This site, on a cupin domain-containing protein from Eubacteriales, poses a problem of mixed chemistry. Its loops carry several acidic side chains, which are costly to bury without polar partners, and these lie among small nonpolar groups and strand residues that offer surfaces for packing. A nanobody has to accommodate both.

Target sequence: MEKVYRFNQSEKKLVEKILDDDVAMINHMILNQEDALPEHDSNSNVYLIVVRGAISAQLGDNPAKRYEEGSIINIPGKIKMNISNVDSDQAEFFVVKAPSPRLYK

Starting nanobody: QVQLQESGGGLVQAGGSLRLSCAVSGIIDSNYLMYWYRQAPGKQRELVAIIWSNGAAVYADSAKGRFTISRDNTKNTVYLQMDNLKPEDTAVYYCNADKDDVRYWGQGTQVTVSS

Predicted structure:
């Protein structure tokens, strides 16, 4: 049977884990204008799903690029990511790690 | 305790260059983000650039192509090289470090660009 998860519909900066199971991990992020996340990477393949505003993402050794809402960005595992919101009011996006990070324990 | 100290500001003619420094004490590793902001009189503070611990950087549109953010982790210092300066770059420039979701601000350094 289905499991139902909910994400916060916040007007403020947010970093929340929606689910973390044997299949996948899903995180939900809201970044205010001119703010950034610390550098991170993932052993798992990542899909970034931008649903509001825009993010700048510096991936691996490549220059940072801007990705607007409606973008789904596939990032292979073990690529370092530096994500910021340079110029949008708020950037809202989801981070899907599949397969689950638990696989790499 | 974390302290940030900006330096390198001053008066410069349009077309000139300045290099700002932000010396960081109280963080024993290089594991923090550094922001440069600026605030002109009567305006809101605005982002200039962000640099991550690995040296990756992003720039606001007003800084692209003219400003370069860099860091020397052995000196725990972050720099903002400002080239081809314009009168509209006149502002107080602030560095700001983000360590473990805590923000630390410097006192600011004045940059004045005359025409």
């Amino acid at each position: 049977m289905e499991k139902v998860y909910r994400f916060n519909q916040s007007e403020k900066k947010l970093v929340e884990k929606i689910l973390d199971d044997d299949v996948a991990m899903i995180n939900h992020m809201i970044l205010n204008q001119e703010d950034a996340l610390p550098e991170h990477d993932s052993n798992s393949n990542v899909y970034l799903i931008v649903v509001r505003g825009a993010i700048s993402a510096q991936l691996g050794d490549n220059p940072a690029k801007r990705y607007e809402e409606g973008s789904i960005i596939n990032i292979p595992g073990k690529i370092k990511m530096n994500i910021s919101n340079v110029d949008s009011d708020q950037a809202e996006f989801f981070v899907v790690k599949a397969p689950s990070p638990r696989l790499y324990k | 305790q974390v302290q940030l100290q900006e330096s390198g500001g001053g008066l410069v003619q349009a077309g000139g260059s300045l290099r700002l420094s932000c010396a960081v004490s109280g963080i024993i590793d290089s594991n923090y983000l550094m922001y440069w902001y600026r605030q002109a009189p009567g305006k809101q503070r605005e982002l200039v650039a962000i640099i991550w611990s690995n040296g990756a950087a992003v720039y606001a549109d007003s800084a692209k192509g003219r400003f370069t953010i860099s860091r020397d982790n052995t000196k725990n210092t972050v720099y903002l090289q400002m080239d081809n300066l314009k009168p509209e770059d006149t502002a107080v420039y602030y560095c700001n470090a983000d360590k473990d979701d805590v923000r630390y601000w410097g006192q600011g350094t004045q940059v004045t660009v005359s025409s």

Every structure and binding effect described here is computed, and none is measured. Residues are numbered sequentially along each chain, without an antibody numbering scheme. Each step makes mutations in the nanobody and is compared with the working design, the best one so far.

## Step 1: positions 33 and 56

What does L33I + A56G do to the starting design?

Prediction: The modelled interface deteriorates sharply. L33 in CDR1 rests against target A36, and A56 in CDR2 against target Q58. One mutation moves a side-chain branch and the other removes a methyl group. The variant cannot be placed reliably on the target, so its contacts offer no explanation.

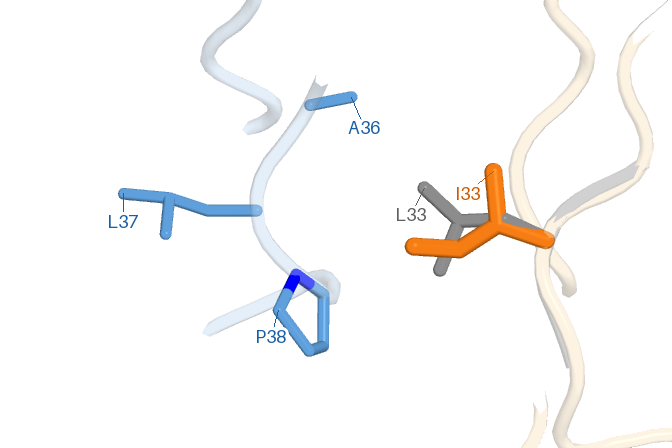
L33I near target A36, L37 and P38, overlaid on the earlier pose, with the old side chain gray, the new one orange and target residues blue. Throughout, dashed lines are the polar contacts of just the one model drawn; the discussion ignores those that don't recur across predictions.

## Step 2: positions 54 and 56

How does CDR2 respond to N54Y + A56Y?

Prediction: The variant scores far below the working design. N54 hydrogen-bonds to target E39, while A56 meets target Q58. Two aromatic rings may crowd these compact positions, though no dependable pose emerges to confirm this.

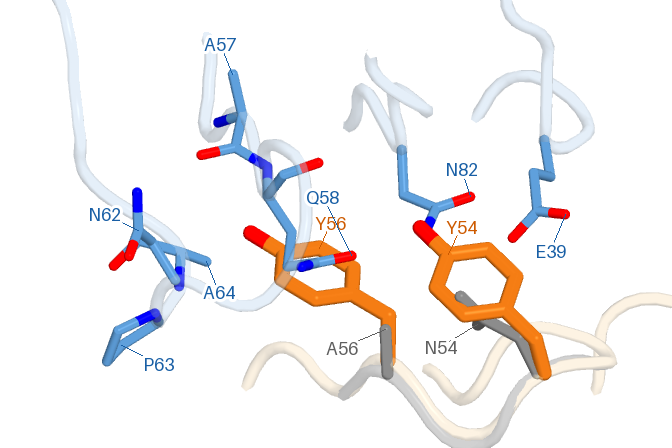
N54Y + A56Y near target E39, Q58 and N82, overlaid on the earlier pose.

## Step 3: positions 33, 52 and 58

What follows from L33I + W52F + V58I?

Prediction: Predicted affinity is much lower, and the binding arrangement is unresolved. W52 in CDR2 lies against target A36, E39, N82, I83 and S84, and hydrogen-bonds to target N82 and the L37 backbone. Phenylalanine is smaller and lacks the indole NH, making it a plausible cause. The mutations also alter L33, on target A36, and V58, on target A64 and V86, so the blame is uncertain.

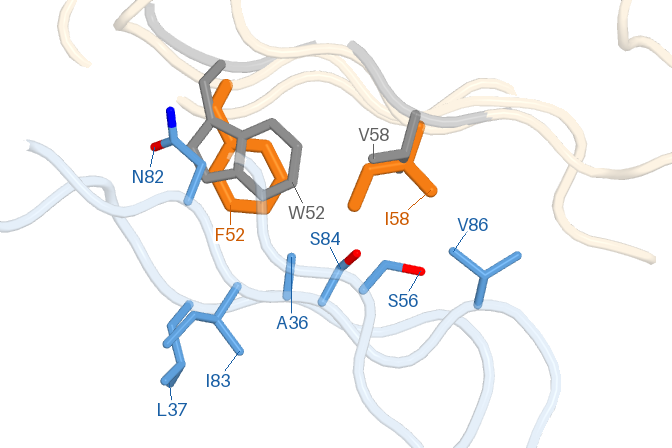
W52F + V58I near target A36, L37, N82, S84 and V86, overlaid on the earlier pose.

## Step 4: positions 56 and 103

What is the effect of A56N + R103F?

Prediction: The modelled interface deteriorates greatly. R103 in CDR3 forms a salt bridge with target D35, which phenylalanine cannot make, and asparagine adds polar bulk beside target Q58. Either could matter, and the variant's placement is too uncertain to tell.

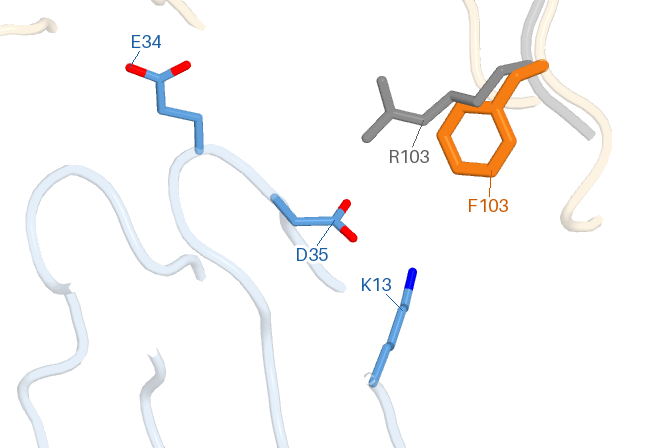
R103F near target K13, E34 and D35, overlaid on the earlier pose.

## Step 5: positions 35 and 57

Where does Y35L + A57M leave the design?

Prediction: It scores far below the working design, with no trustworthy pose. Y35 in CDR1 hydrogen-bonds to target D35 and the A36 backbone, which a leucine side chain cannot do. A57 in CDR2 only grazes target A64, so losing the tyrosine seems the likelier cause.

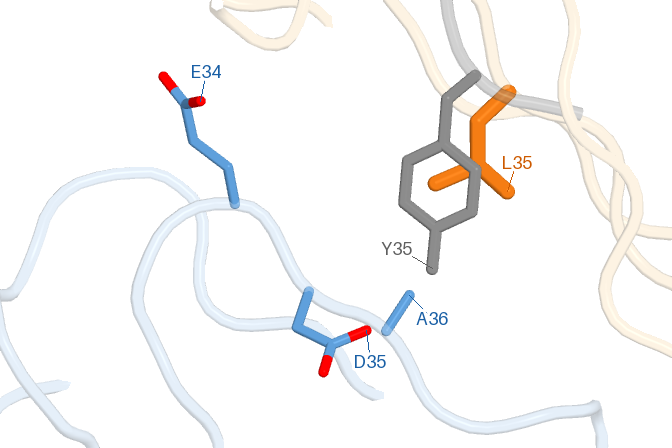
Y35L beside target E34, D35 and A36.

## Step 6: positions 28 and 56

What happens with I28T + A56G?

Prediction: The modelled interface improves greatly, and this becomes the working design. Position 28 in CDR1 has no lasting target contact before or after. G56 gives up alanine's packing on target Q58 and only brushes target Q58, K80 and N82.

These contacts do not explain the gain. Glycine may let CDR2 settle differently, but A56G is also in the poor variant of step 1, so any benefit depends on the accompanying mutations.

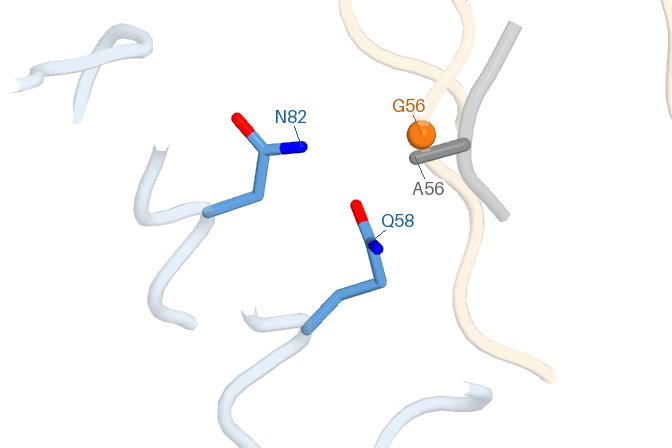
A56G beside target Q58 and N82.

## Step 7: positions 53, 54 and 101

How does S53P + N54S + D101T compare?

Prediction: Predicted affinity is higher, and all three mutations carry forward. In CDR2, P53 packs against target E39, where serine makes a hydrogen bond. S54 keeps the backbone hydrogen bond to target E39, adds another bond to that residue and leans on target K80, while asparagine's bond to target N82 goes. In CDR3, T101 loses a faint contact with target K13.

Elsewhere, Y35 loses its bond to target D35, W52 leaves target P38, and D98 no longer sits close to the like charge of target D35. A stiffer loop presenting a hydroxyl to the glutamate may help, as may reduced repulsion, but no mutation is tested alone.

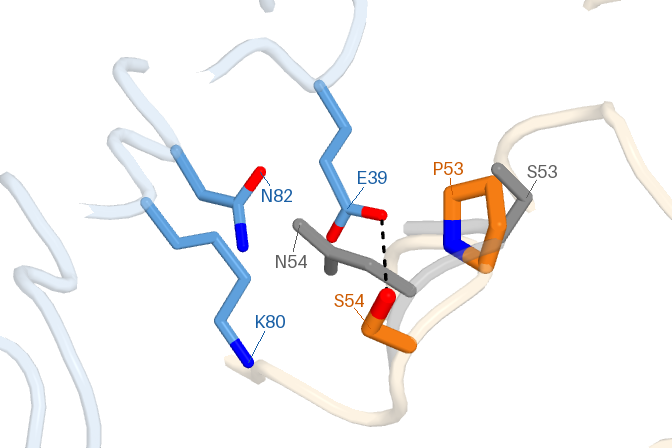
N54S + S53P beside target E39, K80 and N82.

## Step 8: positions 35 and 53

What does Y35I + P53R bring?

Prediction: The variant scores far below the working design. R53 gains a salt bridge with target E39 in place of proline's packing, but I35 has no steady contact, losing tyrosine's hydrogen bond to the target A36 backbone. The new charge pair apparently cannot offset the loss of the tyrosine, the proline or both.

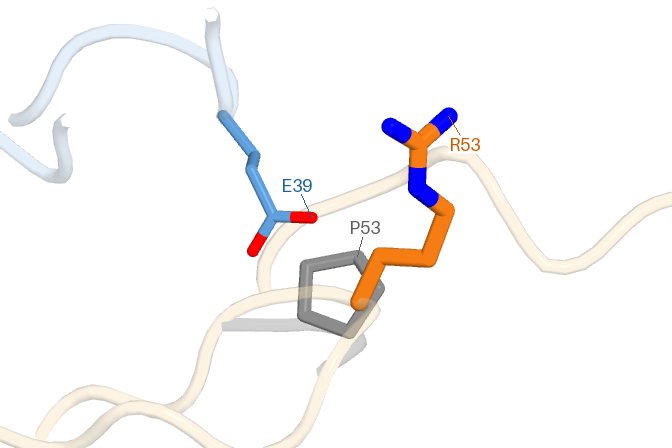
P53R beside target E39.

## Step 9: positions 33, 35 and 53

How does the design take L33F + Y35H + P53L?

Prediction: The modelled interface deteriorates severely, leaving no credible pose. Phenylalanine adds bulk at target A36, and leucine removes proline's rigidity beside target E39. Histidine can hydrogen-bond but is shorter than tyrosine, so it may not reach the target A36 backbone.

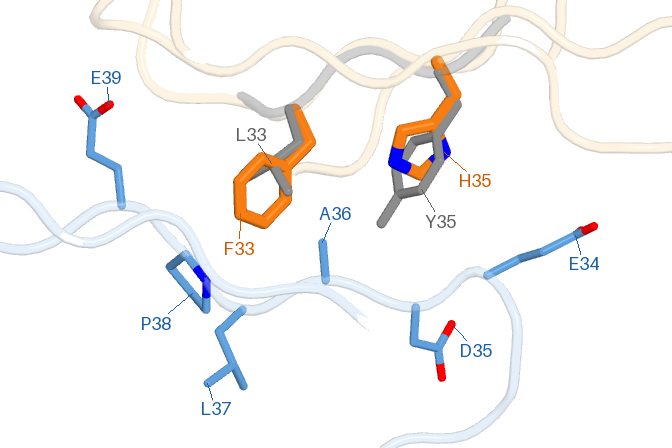
L33F + Y35H along the target loop from E34 to E39, overlaid on the earlier pose.

## Step 10: positions 50, 52 and 59

What comes of I50V + W52D + Y59R in CDR2?

Prediction: Predicted affinity is far lower, and the variant has no settled position. I50 only skims target A36 and S84, as Y59 does target V86. W52D is the main suspect, since it replaces a broad packing surface with a small negative group near target E39.

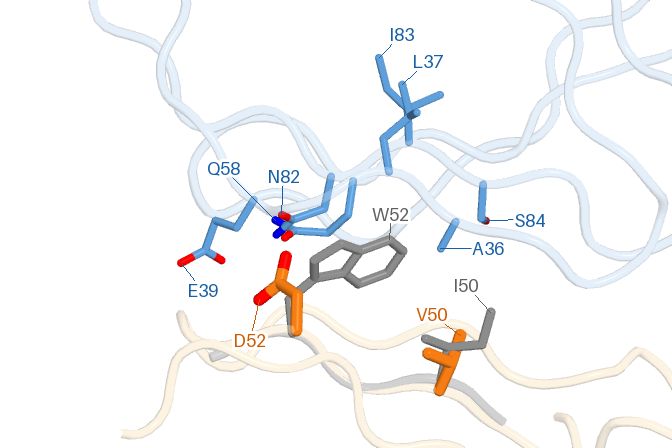
W52D + I50V near target A36, E39, N82 and S84, overlaid on the earlier pose.

## Step 11: positions 33 and 35

What does L33Y + Y35W do in CDR1?

Prediction: This pair scores far below the working design. Y33 extends leucine's packing from target A36 to L37 and P38, and bonds to the A36 backbone. W35 lies against target E34, D35 and A36 but loses tyrosine's hydrogen bond.

Meanwhile, W52 loses target A36, and V58 shifts from target V86 to S56. The larger rings seem to gain their contacts by displacing CDR2.

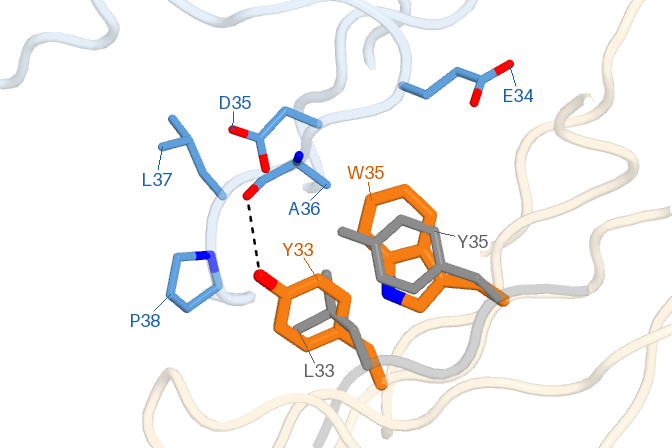
L33Y + Y35W beside target E34, D35, A36, L37 and P38.

## Step 12: positions 54, 57 and 58

What results from S54L + A57N + V58E?

Prediction: The modelled interface deteriorates markedly. Leucine lacks the hydroxyl that S54 offers target E39, and glutamate puts a charge where V58 meets nonpolar target A64 and V86. A57 has only light contact with target Q58 and A64. The first two are plausible mismatches, though no reliable structure confirms them.

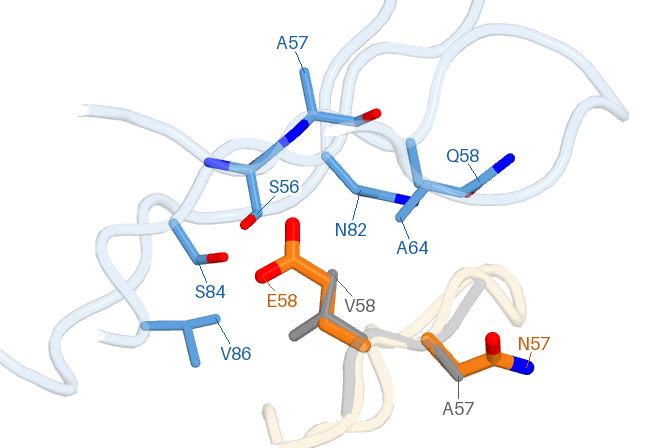
V58E + A57N near target S56, Q58, A64 and V86, overlaid on the earlier pose.

## Step 13: positions 33 and 52

How does L33I + W52Y fare?

Prediction: Predicted affinity is much lower, with no convincing pose. Isoleucine keeps position 33 nonpolar beside target A36. Tyrosine keeps position 52 aromatic, but has a smaller ring and a differently placed donor, so it may fail to bridge the target L37 backbone and the N82 to S84 strand.

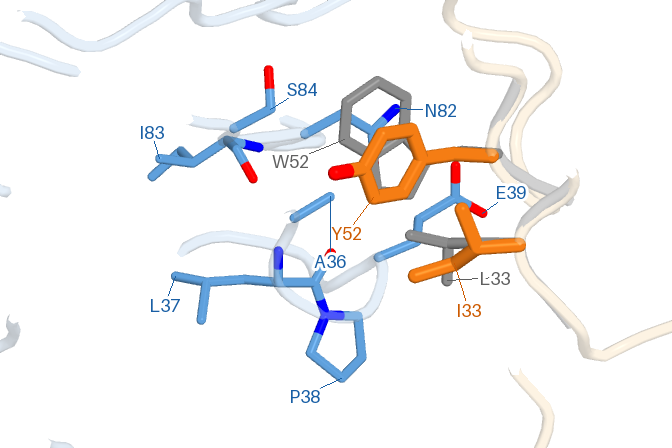
W52Y + L33I near target A36, L37, N82 and S84, overlaid on the earlier pose.

## Step 14: positions 52, 54 and 59

What is the result of W52Y + S54G + Y59L?

Prediction: The variant scores far below the working design and cannot be positioned with confidence. Glycine removes the serine side chain between target E39 and K80, and Y59L alters a marginal contact with target V86. W52Y is shared with step 13, strengthening the inference that the indole matters.

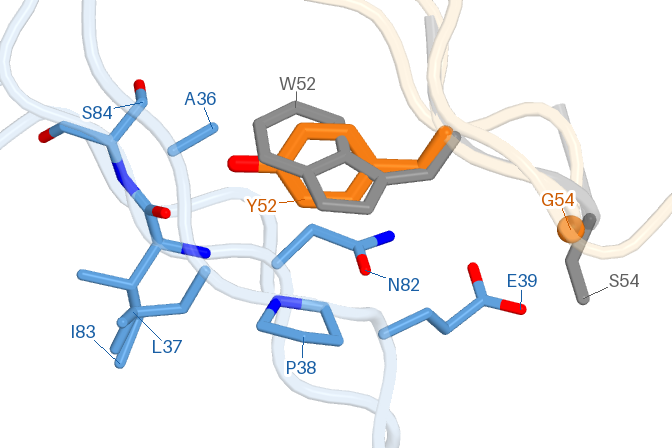
W52Y + S54G near target L37, E39, N82 and S84, overlaid on the earlier pose.

## Step 15: positions 50 and 57

What changes with I50V + A57G?

Prediction: The modelled interface deteriorates steeply. V50 loses isoleucine's slight contact with target A36 and S84, while G57 still grazes target A64 but no longer Q58. Such small losses hardly explain the result. These side chains may instead support the shape of CDR2.

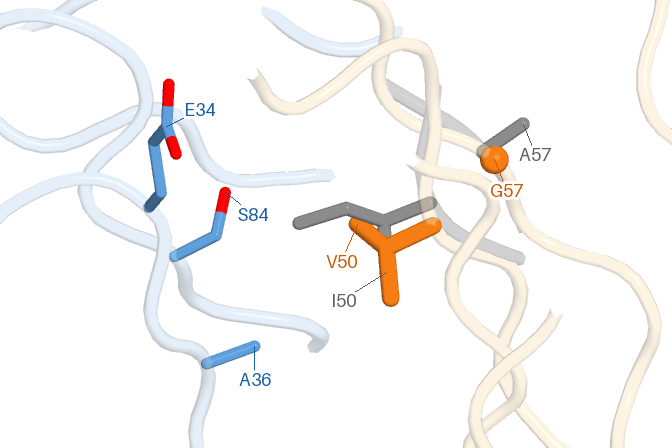
A57G + I50V near target E34, A36 and S84.

## Step 16: positions 33 and 98

What do we get from L33I + D98L?

Prediction: Predicted affinity is higher, and the pair enters the working design. I33 rests on target A36 as leucine does. L98 in CDR3 lightly touches the same residue, where aspartate has no steady contact. Y35 gains a hydrogen bond to the target E34 backbone, and framework Y37 gains one to E34. Framework L47 loses its backbone bond to target E34, and R103 loses its salt bridge with target D35.

Removing a carboxylate near this acidic loop may allow a better fit, but the two mutations are not separated. L33I also appears in steps 1, 3 and 13, so those losses do not show that isoleucine is unsuitable in itself.

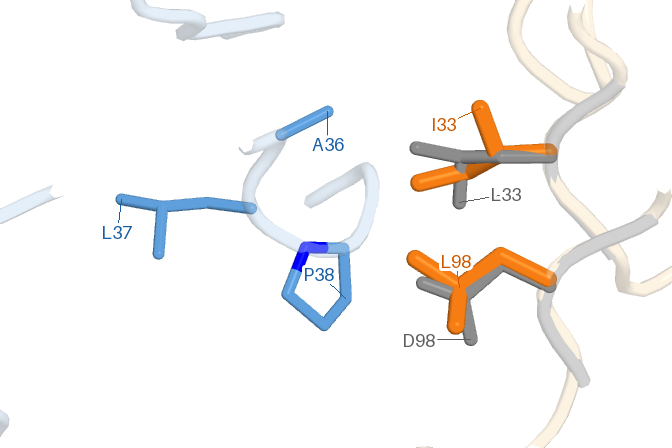
L33I + D98L beside target A36, L37 and P38.

## The final design

The best design overall comes from step 16 and carries I28T + L33I + S53P + N54S + A56G + D98L + D101T. It scores far above the start, and its interface is predicted with confidence.

Final nanobody: QVQLQESGGGLVQAGGSLRLSCAVSGITDSNYIMYWYRQAPGKQRELVAIIWPSGGAVYADSAKGRFTISRDNTKNTVYLQMDNLKPEDTAVYYCNALKDTVRYWGQGTQVTVSS

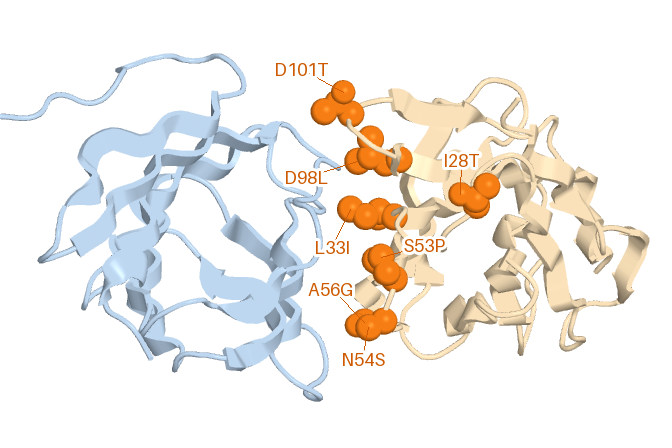
The final complex, with the target pale blue, the nanobody pale orange and side chains that differ from the start as orange spheres.

## What this target wants

The predictions favor tryptophan at binder position 52, spanning target A36, E39 and the N82 to S84 strand while bonding to the L37 backbone. They also favor tyrosine at 35, reaching the backbone of target E34 and A36. Every variant replacing either scores far lower, though always alongside other mutations.

Around these, the favored design has a medium aliphatic side chain at 33 for target A36 and valine at 58 for target A64 and V86. Proline at 53 packs on target E39, and serine at 54 hydrogen-bonds to target E39 and K80. Framework Y37 bonds to target E34, and L47 packs on target E34 and V86, although neither position is varied. Glycine at 56 and uncharged residues at 98 and 101 are favored as parts of combinations.

The predictions argue against large rings at 33, bulk at 54 or 56, acidic groups at 52 or 58, and trimming I50 and A57 together. Binder D61 remains near the like charge of target D87, an untested mismatch. Overall, the models favor close fit and well-placed neutral hydrogen-bonding groups over added salt bridges or sheer size.